# Nanobody edits against a HicA family toxin

The target is a type II toxin-antitoxin system HicA family toxin from a Phycisphaerales bacterium.

Target sequence: MPLPKGLRPRQVVRALQRAGWTVARQAGGHLILSKPGRRPIPVPQHKTIKTGLLRRIIVEAGLTVDEFNDLR

Starting nanobody, numbered sequentially along the chain: QVQLVESGGGLVQAGGSLRLSCAASGYTDSFDNVGWFRQAPGKEREGVAAMLIDSGKLLYADSVKGRFTISRDKGKNTVYLQMDSLKPEDTATYYCAALEWDSSGYAYLHWGQGTQVTVSS

Co-folded model of the target and the binder:
Amino acid sequence: MPLPKGLRPRQVVRALQRAGWTVARQAGGHLILSKPGRRPIPVPQHKTIKTGLLRRIIVEAGLTVDEFNDLR
Amino acid sequence: QVQLVESGGGLVQAGGSLRLSCAASGYTDSFDNVGWFRQAPGKEREGVAAMLIDSGKLLYADSVKGRFTISRDKGKNTVYLQMDSLKPEDTATYYCAALEWDSSGYAYLHWGQGTQVTVSS
């Protein structure tokens, strides 16, 4: 499945939450998502998530693009 | 304006039960999710349980699955955490949290003050 375009922060955060991530804090215009045993993932909260950043977030979350799309 | 107030913490023997409550002052349809976090001294705050409001989907940390149950009383704007089969490693300050998004798409993460749960062996 192709990498989605034009996702808003709320959509990205929702998918990560369904993958077991939680929003643990806010800092510097970002939501900081955490999951035990993983490094925190910052997600910008003010603009559309560009494809390159989205790919990085998906990889850092330990997901495939298909898994991410199923969680959207 | 939103306030979250936890209650129900205390001292309990291992194997016992407690029920935490989180009362939200004011009603808000904009909550994306509500949930519980905990933090033991010297450790990171960790997610324990959450409810996604739009779907009703429940999420639990692996360490509490089968022992803890998150639920909601719509009439009282109250979220609960039923904690059964408590273990000493569940000892922590428990925080209620809610994530909401305003009409501009800005996120607000609301926290309660925390309630102490101590499980003795």

All structures and binding outcomes here come from computed models of the complex, not from measurements.

Mutant 1. The edit is D to Y at position 54, in CDR2. In the model, this variant seems to bind the target more strongly than the starting design. The binder's D54 forms a salt bridge with target R14. Tyrosine gives that up, but hydrogen bonds to the backbone of R14 and lies against both R14 and R18 on the target's helix. Arginine offers a broad surface as well as a charge, which may suit an aromatic ring. Elsewhere, binder L59 reaches target G20 and binder F37 leaves target T22. This mutant becomes the incumbent, the design on which further edits are made.

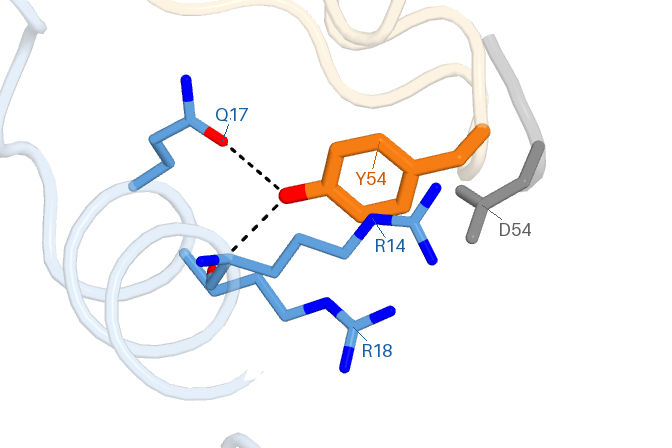
D to Y at position 54 with target R14, Q17 and R18, showing the old side chain in gray, the new one in orange and the target's residues in blue. The close-ups each come from a single predicted structure, whose polar contacts are dashed; the discussion ignores those that don't recur across predictions.

Mutant 2. The edits are D to N at position 32, in CDR1, and L to D at position 109, in CDR3. Per the model, binding moves sharply downward. In the incumbent, D32 forms salt bridges with target R10 and R14, while L109 rests on target V23 and R25 and makes a backbone hydrogen bond with Q26. The mutant cannot be placed reliably on the target. Removing a paired charge and putting a charge on a hydrophobic contact could both be costly, and this mutant does not separate them.

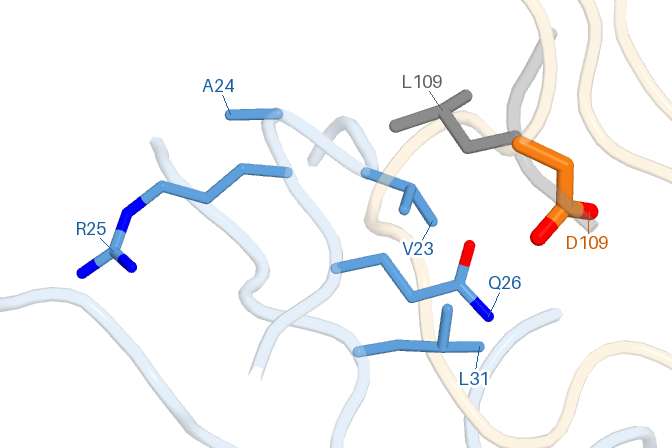
L to D at position 109, laid onto the incumbent's pose, with target V23, A24, R25, Q26 and L31.

Mutant 3. The edit is L to Q at position 99, in CDR3. Swapping in glutamine is predicted to leave a far weaker binder. The binder's L99 touches V23 on a target strand, and with glutamine the model finds no dependable binding position. A polar amide is probably a poor partner for the hydrophobic valine.

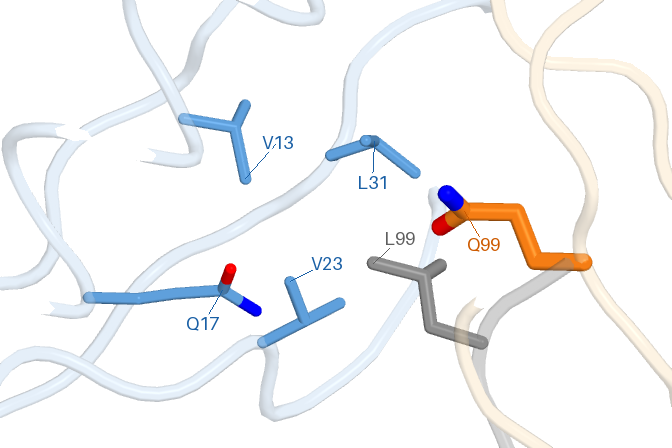
L to Q at position 99 with target V13, Q17, V23 and L31.

Mutant 4. The edits are Y to V at position 106 and L to V at position 109, both in CDR3. Against the target, the pair makes for a much worse binder in the prediction. The incumbent's Y106 lies against target loop residues Q45 and H46, and its L109 against the strand at V23 and R25. The mutant has no trustworthy pose. Valine is shorter than either original residue and branches next to the backbone, so it may fit poorly at one site or both.

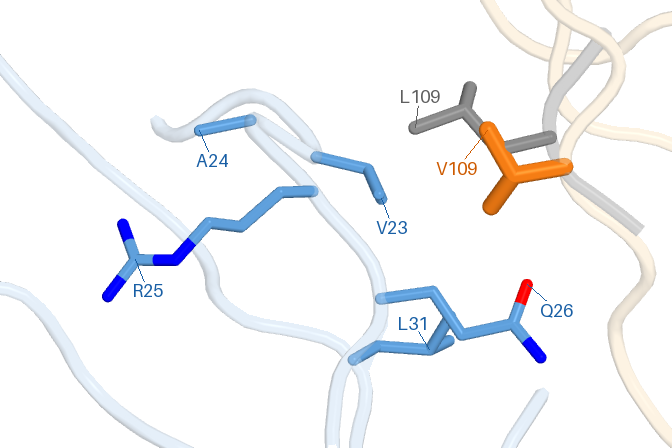
L to V at position 109 with target V23, A24, R25, Q26 and L31.

Mutant 5. The edit is Y to W at position 106. Following it, the modelled complex is far less stable. No clear placement survives to show what becomes of the contacts with target Q45 and H46. Tryptophan is also aromatic, but its larger ring system may not fit beside this loop.

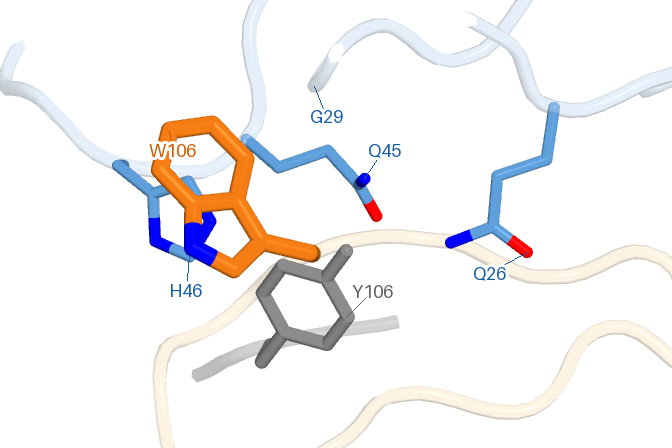
Y to W at position 106, laid onto the incumbent's pose, with target Q26, G29, Q45 and H46.

Mutant 6. The edit is D to N at position 32, this time alone. The variant seems, in the model, to bind far less strongly than the incumbent. Asparagine loses the salt bridges to target R10 and R14 and finds no lasting contact of its own. The binder shifts, bringing its S104 and G105 into backbone hydrogen bonds with target R8 and R10, while its Y54 loses the hydrogen bond to R14. Since asparagine is nearly the shape of aspartate, the negative charge is probably what matters. This edit could by itself account for the result of mutant 2.

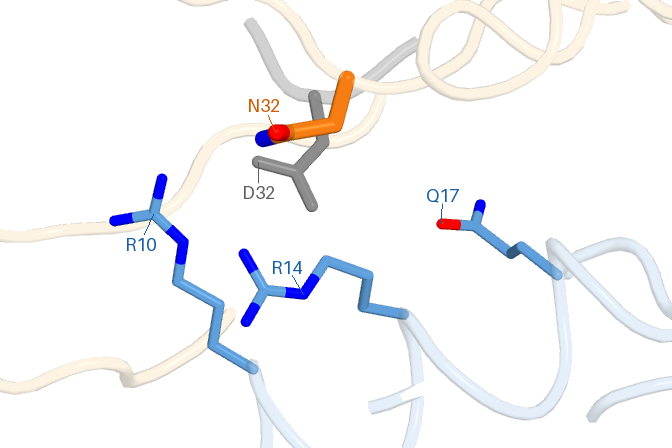
D to N at position 32 with target R10, R14 and Q17.

Mutant 7. The edit is L to I at position 59, in CDR2. Predicted binding moves downward relative to the incumbent. Isoleucine keeps the leucine's contact with target G20 and adds one with Q17, but over in CDR3 the binder's A107 loses its backbone hydrogen bond to target Q45. That loss may outweigh the local gain.

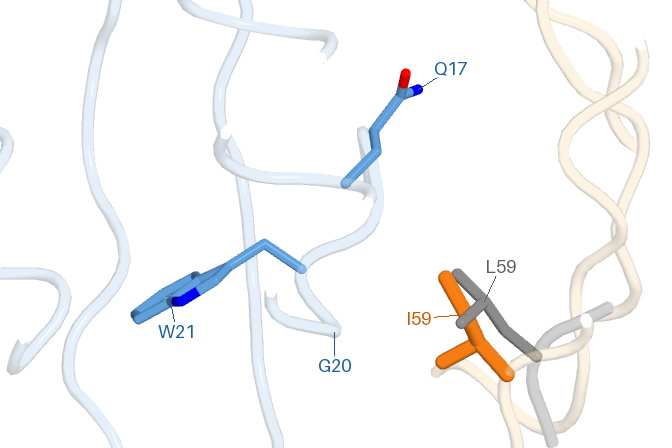
L to I at position 59 with target Q17, G20 and W21.

Mutant 8. The edit is A to Y at position 107, in CDR3. Swapping in tyrosine is expected to leave a much weaker binder. The incumbent's A107 makes backbone hydrogen bonds with target Q26 and Q45 and touches L31. With tyrosine, the model cannot settle on a pose. The backbone sits close to the target here, probably leaving too little room for a ring.

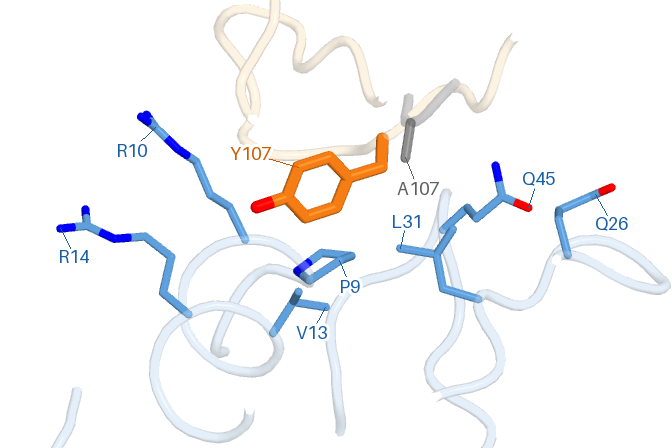
A to Y at position 107 with target P9, R10, V13, R14, Q26, L31 and Q45.

Mutant 9. The edit is A to P at position 107. This makes for a far worse predicted binder. Proline keeps the backbone hydrogen bond to target Q26 and touches L31 and Q45, but the hydrogen bond to Q45 is gone. Binder Y106 also loses target Q45, and binder L99 loses target V23. Proline lacks a backbone NH and restricts the loop's shape, so modest size alone does not seem to be enough here.

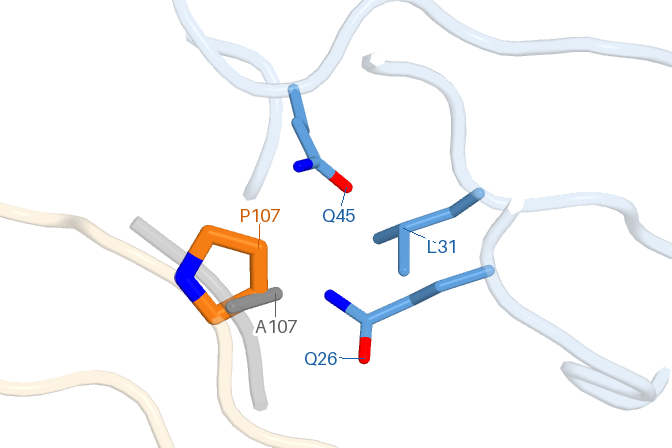
A to P at position 107 with target Q26, L31 and Q45.

Mutant 10. The edit is D to H at position 32. The computed complex that follows is much less stable. The salt bridges with target R10 and R14 give way to an uncertain placement of the whole binder. Histidine, like asparagine, offers these arginines no negative charge, which supports the need for an acidic residue.

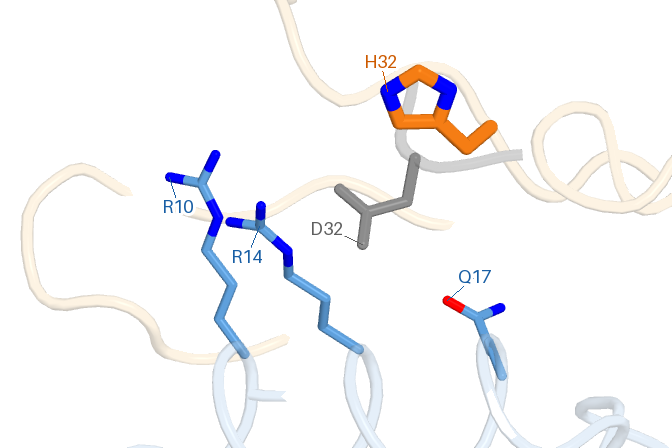
D to H at position 32 with target R10, R14 and Q17.

Mutant 11. The edits are N to T at position 33, in CDR1, and W to Y at position 101, in CDR3. The model suggests that this variant binds more strongly than the incumbent. The incumbent's N33 only grazes target Q17, whereas threonine hydrogen bonds to it. The binder's W101 covers target P9, R10, V13 and L31, and the smaller tyrosine keeps only R10. Binder Y54 also loses its hydrogen bond to target R14, and binder L59 leaves target G20. The new hydrogen bond or an easier fit for the smaller ring could be responsible, but neither edit is tested alone. Both are carried forward in the new incumbent.

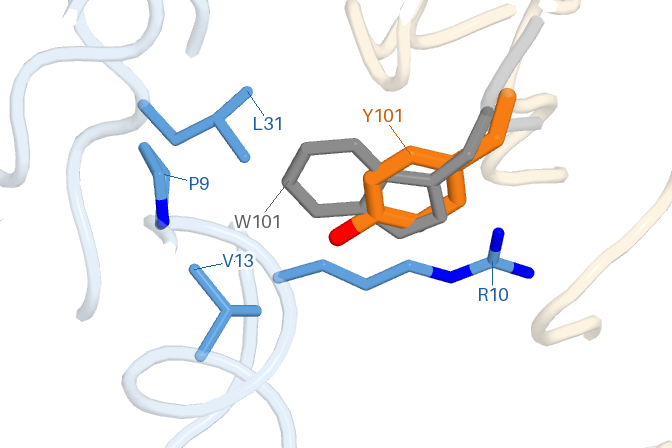
W to Y at position 101 with target P9, R10, V13 and L31.

Mutant 12. The edits are Y to F at position 101 and L to A at position 109. Per the model, binding falls steeply, and no reliable pose emerges. Phenylalanine removes the hydroxyl from the ring that meets target R10, and alanine removes most of the side chain that meets V23 and R25. The second is the larger chemical change, but either could be the cause.

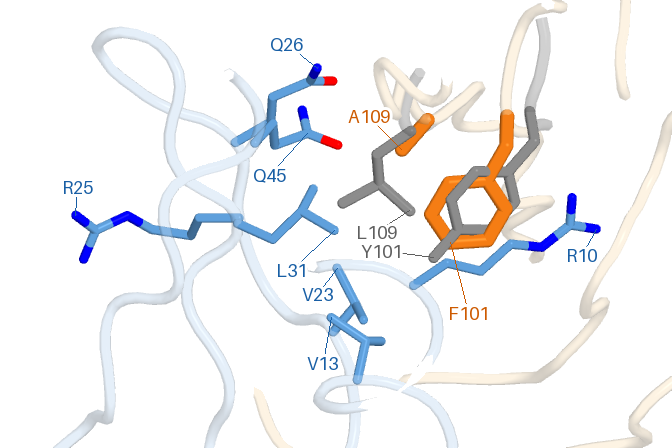
Y to F at position 101 and L to A at position 109, laid onto the incumbent's pose, with target R10, V13, V23, R25, Q26, L31 and Q45.

Mutant 13. The edit is Y to A at position 106. Swapping in alanine is predicted to leave a weaker binder. It still touches target H46 but no longer reaches Q45. The penalty is milder than with tryptophan, suggesting that the site tolerates lost bulk better than added bulk, with tyrosine fitting better than either.

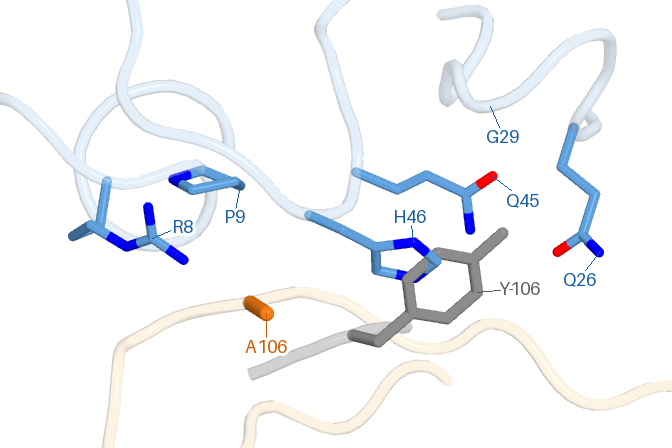
Y to A at position 106 with target R8, P9, Q26, G29, Q45 and H46.

Mutant 14. The edits are Y to F at position 106 and L to K at position 109. Together they make for a much worse binder in the model, with no convincing position on the target. Position 106 loses only a hydroxyl beside target Q45 and H46. Position 109 gains a positive charge where leucine meets target V23 and R25, which could repel the arginine, though the two effects are not separated here.

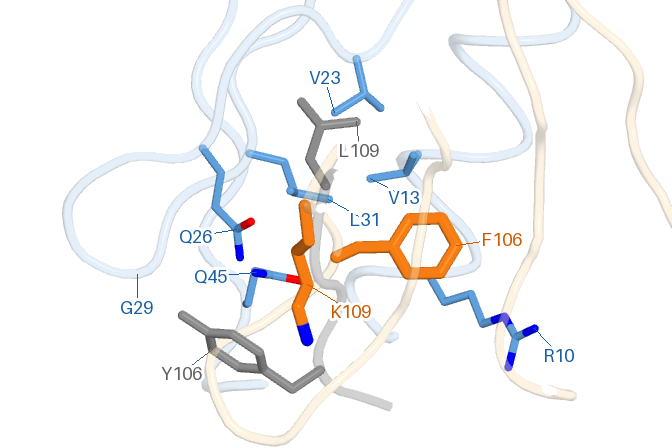
Y to F at position 106 and L to K at position 109, laid onto the incumbent's pose, with target R10, V13, V23, Q26, G29, L31 and Q45.

Mutant 15. The edit is L to I at position 109. Following it, the predicted complex is far less stable. Isoleucine still touches target V23 and R25, keeps the backbone hydrogen bond to Q26 and even adds contact with that residue. These contacts do not explain the drop. The site may be sensitive to leucine's exact shape.

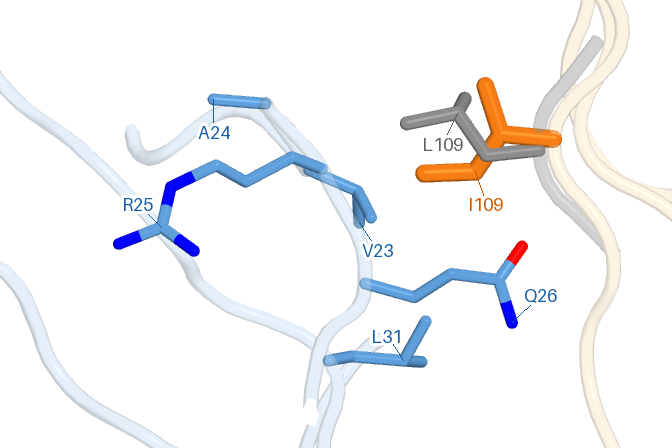
L to I at position 109 with target V23, A24, R25, Q26 and L31.

Mutant 16. The edit is K to L at position 57, in CDR2. This variant appears to bind more strongly than the incumbent in the model. The binder's K57 lies against target R18, putting like charges together, while leucine only brushes Q17 and R18. The binder also shifts: its framework E44 forms a salt bridge with target R25, its G47 pairs backbone to backbone with target A24, and its L59 returns to G20. In exchange, binder D32 loses its salt bridge to R10, L99 leaves V23 and Y106 leaves Q45. The gain plausibly comes from relieved repulsion and the new pose, since leucine itself touches so little. This mutant becomes the incumbent.

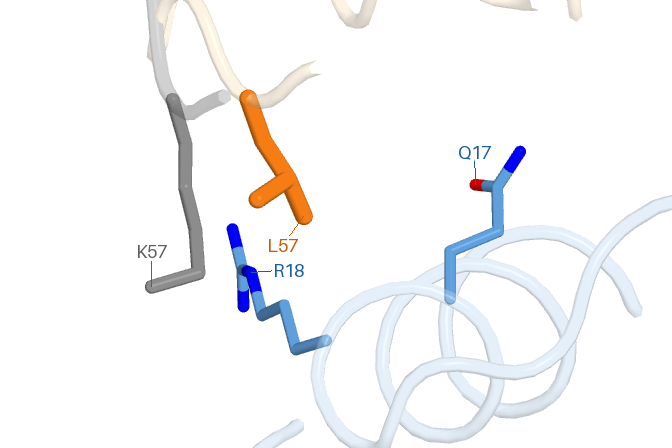
K to L at position 57 with target Q17 and R18.

Mutant 17. The edit is L to K at position 109, on its own. Computed binding moves far downward. In the incumbent's pose, L109 rests against target Q26, whereas lysine holds no stable contact. The binder moves again, and although its D32 regains the salt bridge to target R10, its F37 loses V23 and A24 and its S104 loses the hydrogen bond to R8. A flexible, positive side chain seems a poor substitute for leucine on this arginine-rich face.

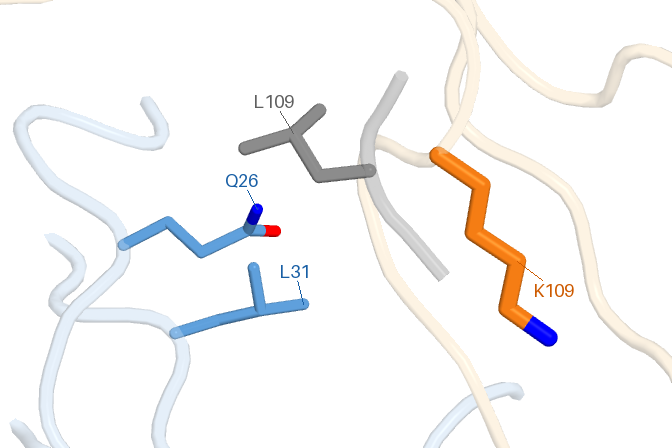
L to K at position 109 with target Q26 and L31.

The best design overall is mutant 16, which is predicted to bind far better than the starting nanobody and has a confidently modelled interface. It carries N to T at position 33, D to Y at position 54, K to L at position 57 and W to Y at position 101.

Final sequence: QVQLVESGGGLVQAGGSLRLSCAASGYTDSFDTVGWFRQAPGKEREGVAAMLIYSGLLLYADSVKGRFTISRDKGKNTVYLQMDSLKPEDTATYYCAALEYDSSGYAYLHWGQGTQVTVSS

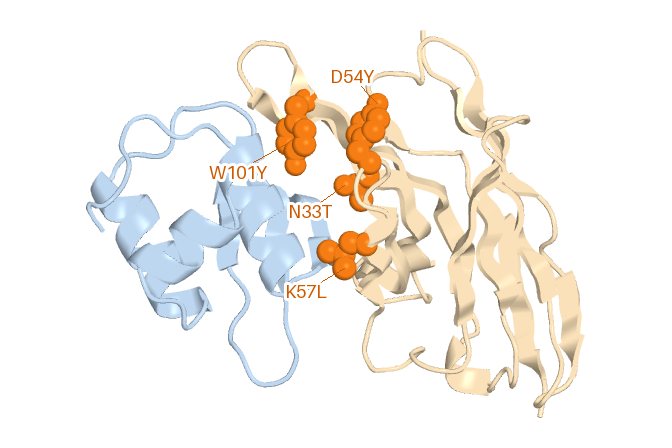
The whole final complex, with the target in pale blue, the binder in pale orange and the side chains that differ from the start as orange spheres.

Along the target's arginine-rich helix, the predictions favor an acidic residue at binder position 32, which pairs with target R14 in the final model. They prefer tyrosine to aspartate at 54 and leucine to lysine at 57, although neither is a main contact in the final pose. Threonine at 33 and tyrosine at 101, the latter against target R10, are supported only as a pair. Leucine does better than isoleucine at 59, beside target Q17, G20 and T22.

At the target's strands and loops, the predictions favor keeping CDR3's leucine at 99 against L31, tyrosine at 106 against P9, H46 and K47, and leucine at 109 against Q26. Position 107 calls for a small residue whose backbone is free to hydrogen bond with the Q45 and H46 loop. The final pose also relies on the backbone of binder S104 and G105 at target R8 and R10, and on framework F37, E44 and G47 along target V23 to R25. The changes to avoid, on these predictions, are losing the charge at 32, a polar amide at 99, tryptophan or alanine at 106, a large ring or proline at 107, and replacing L109, even with isoleucine.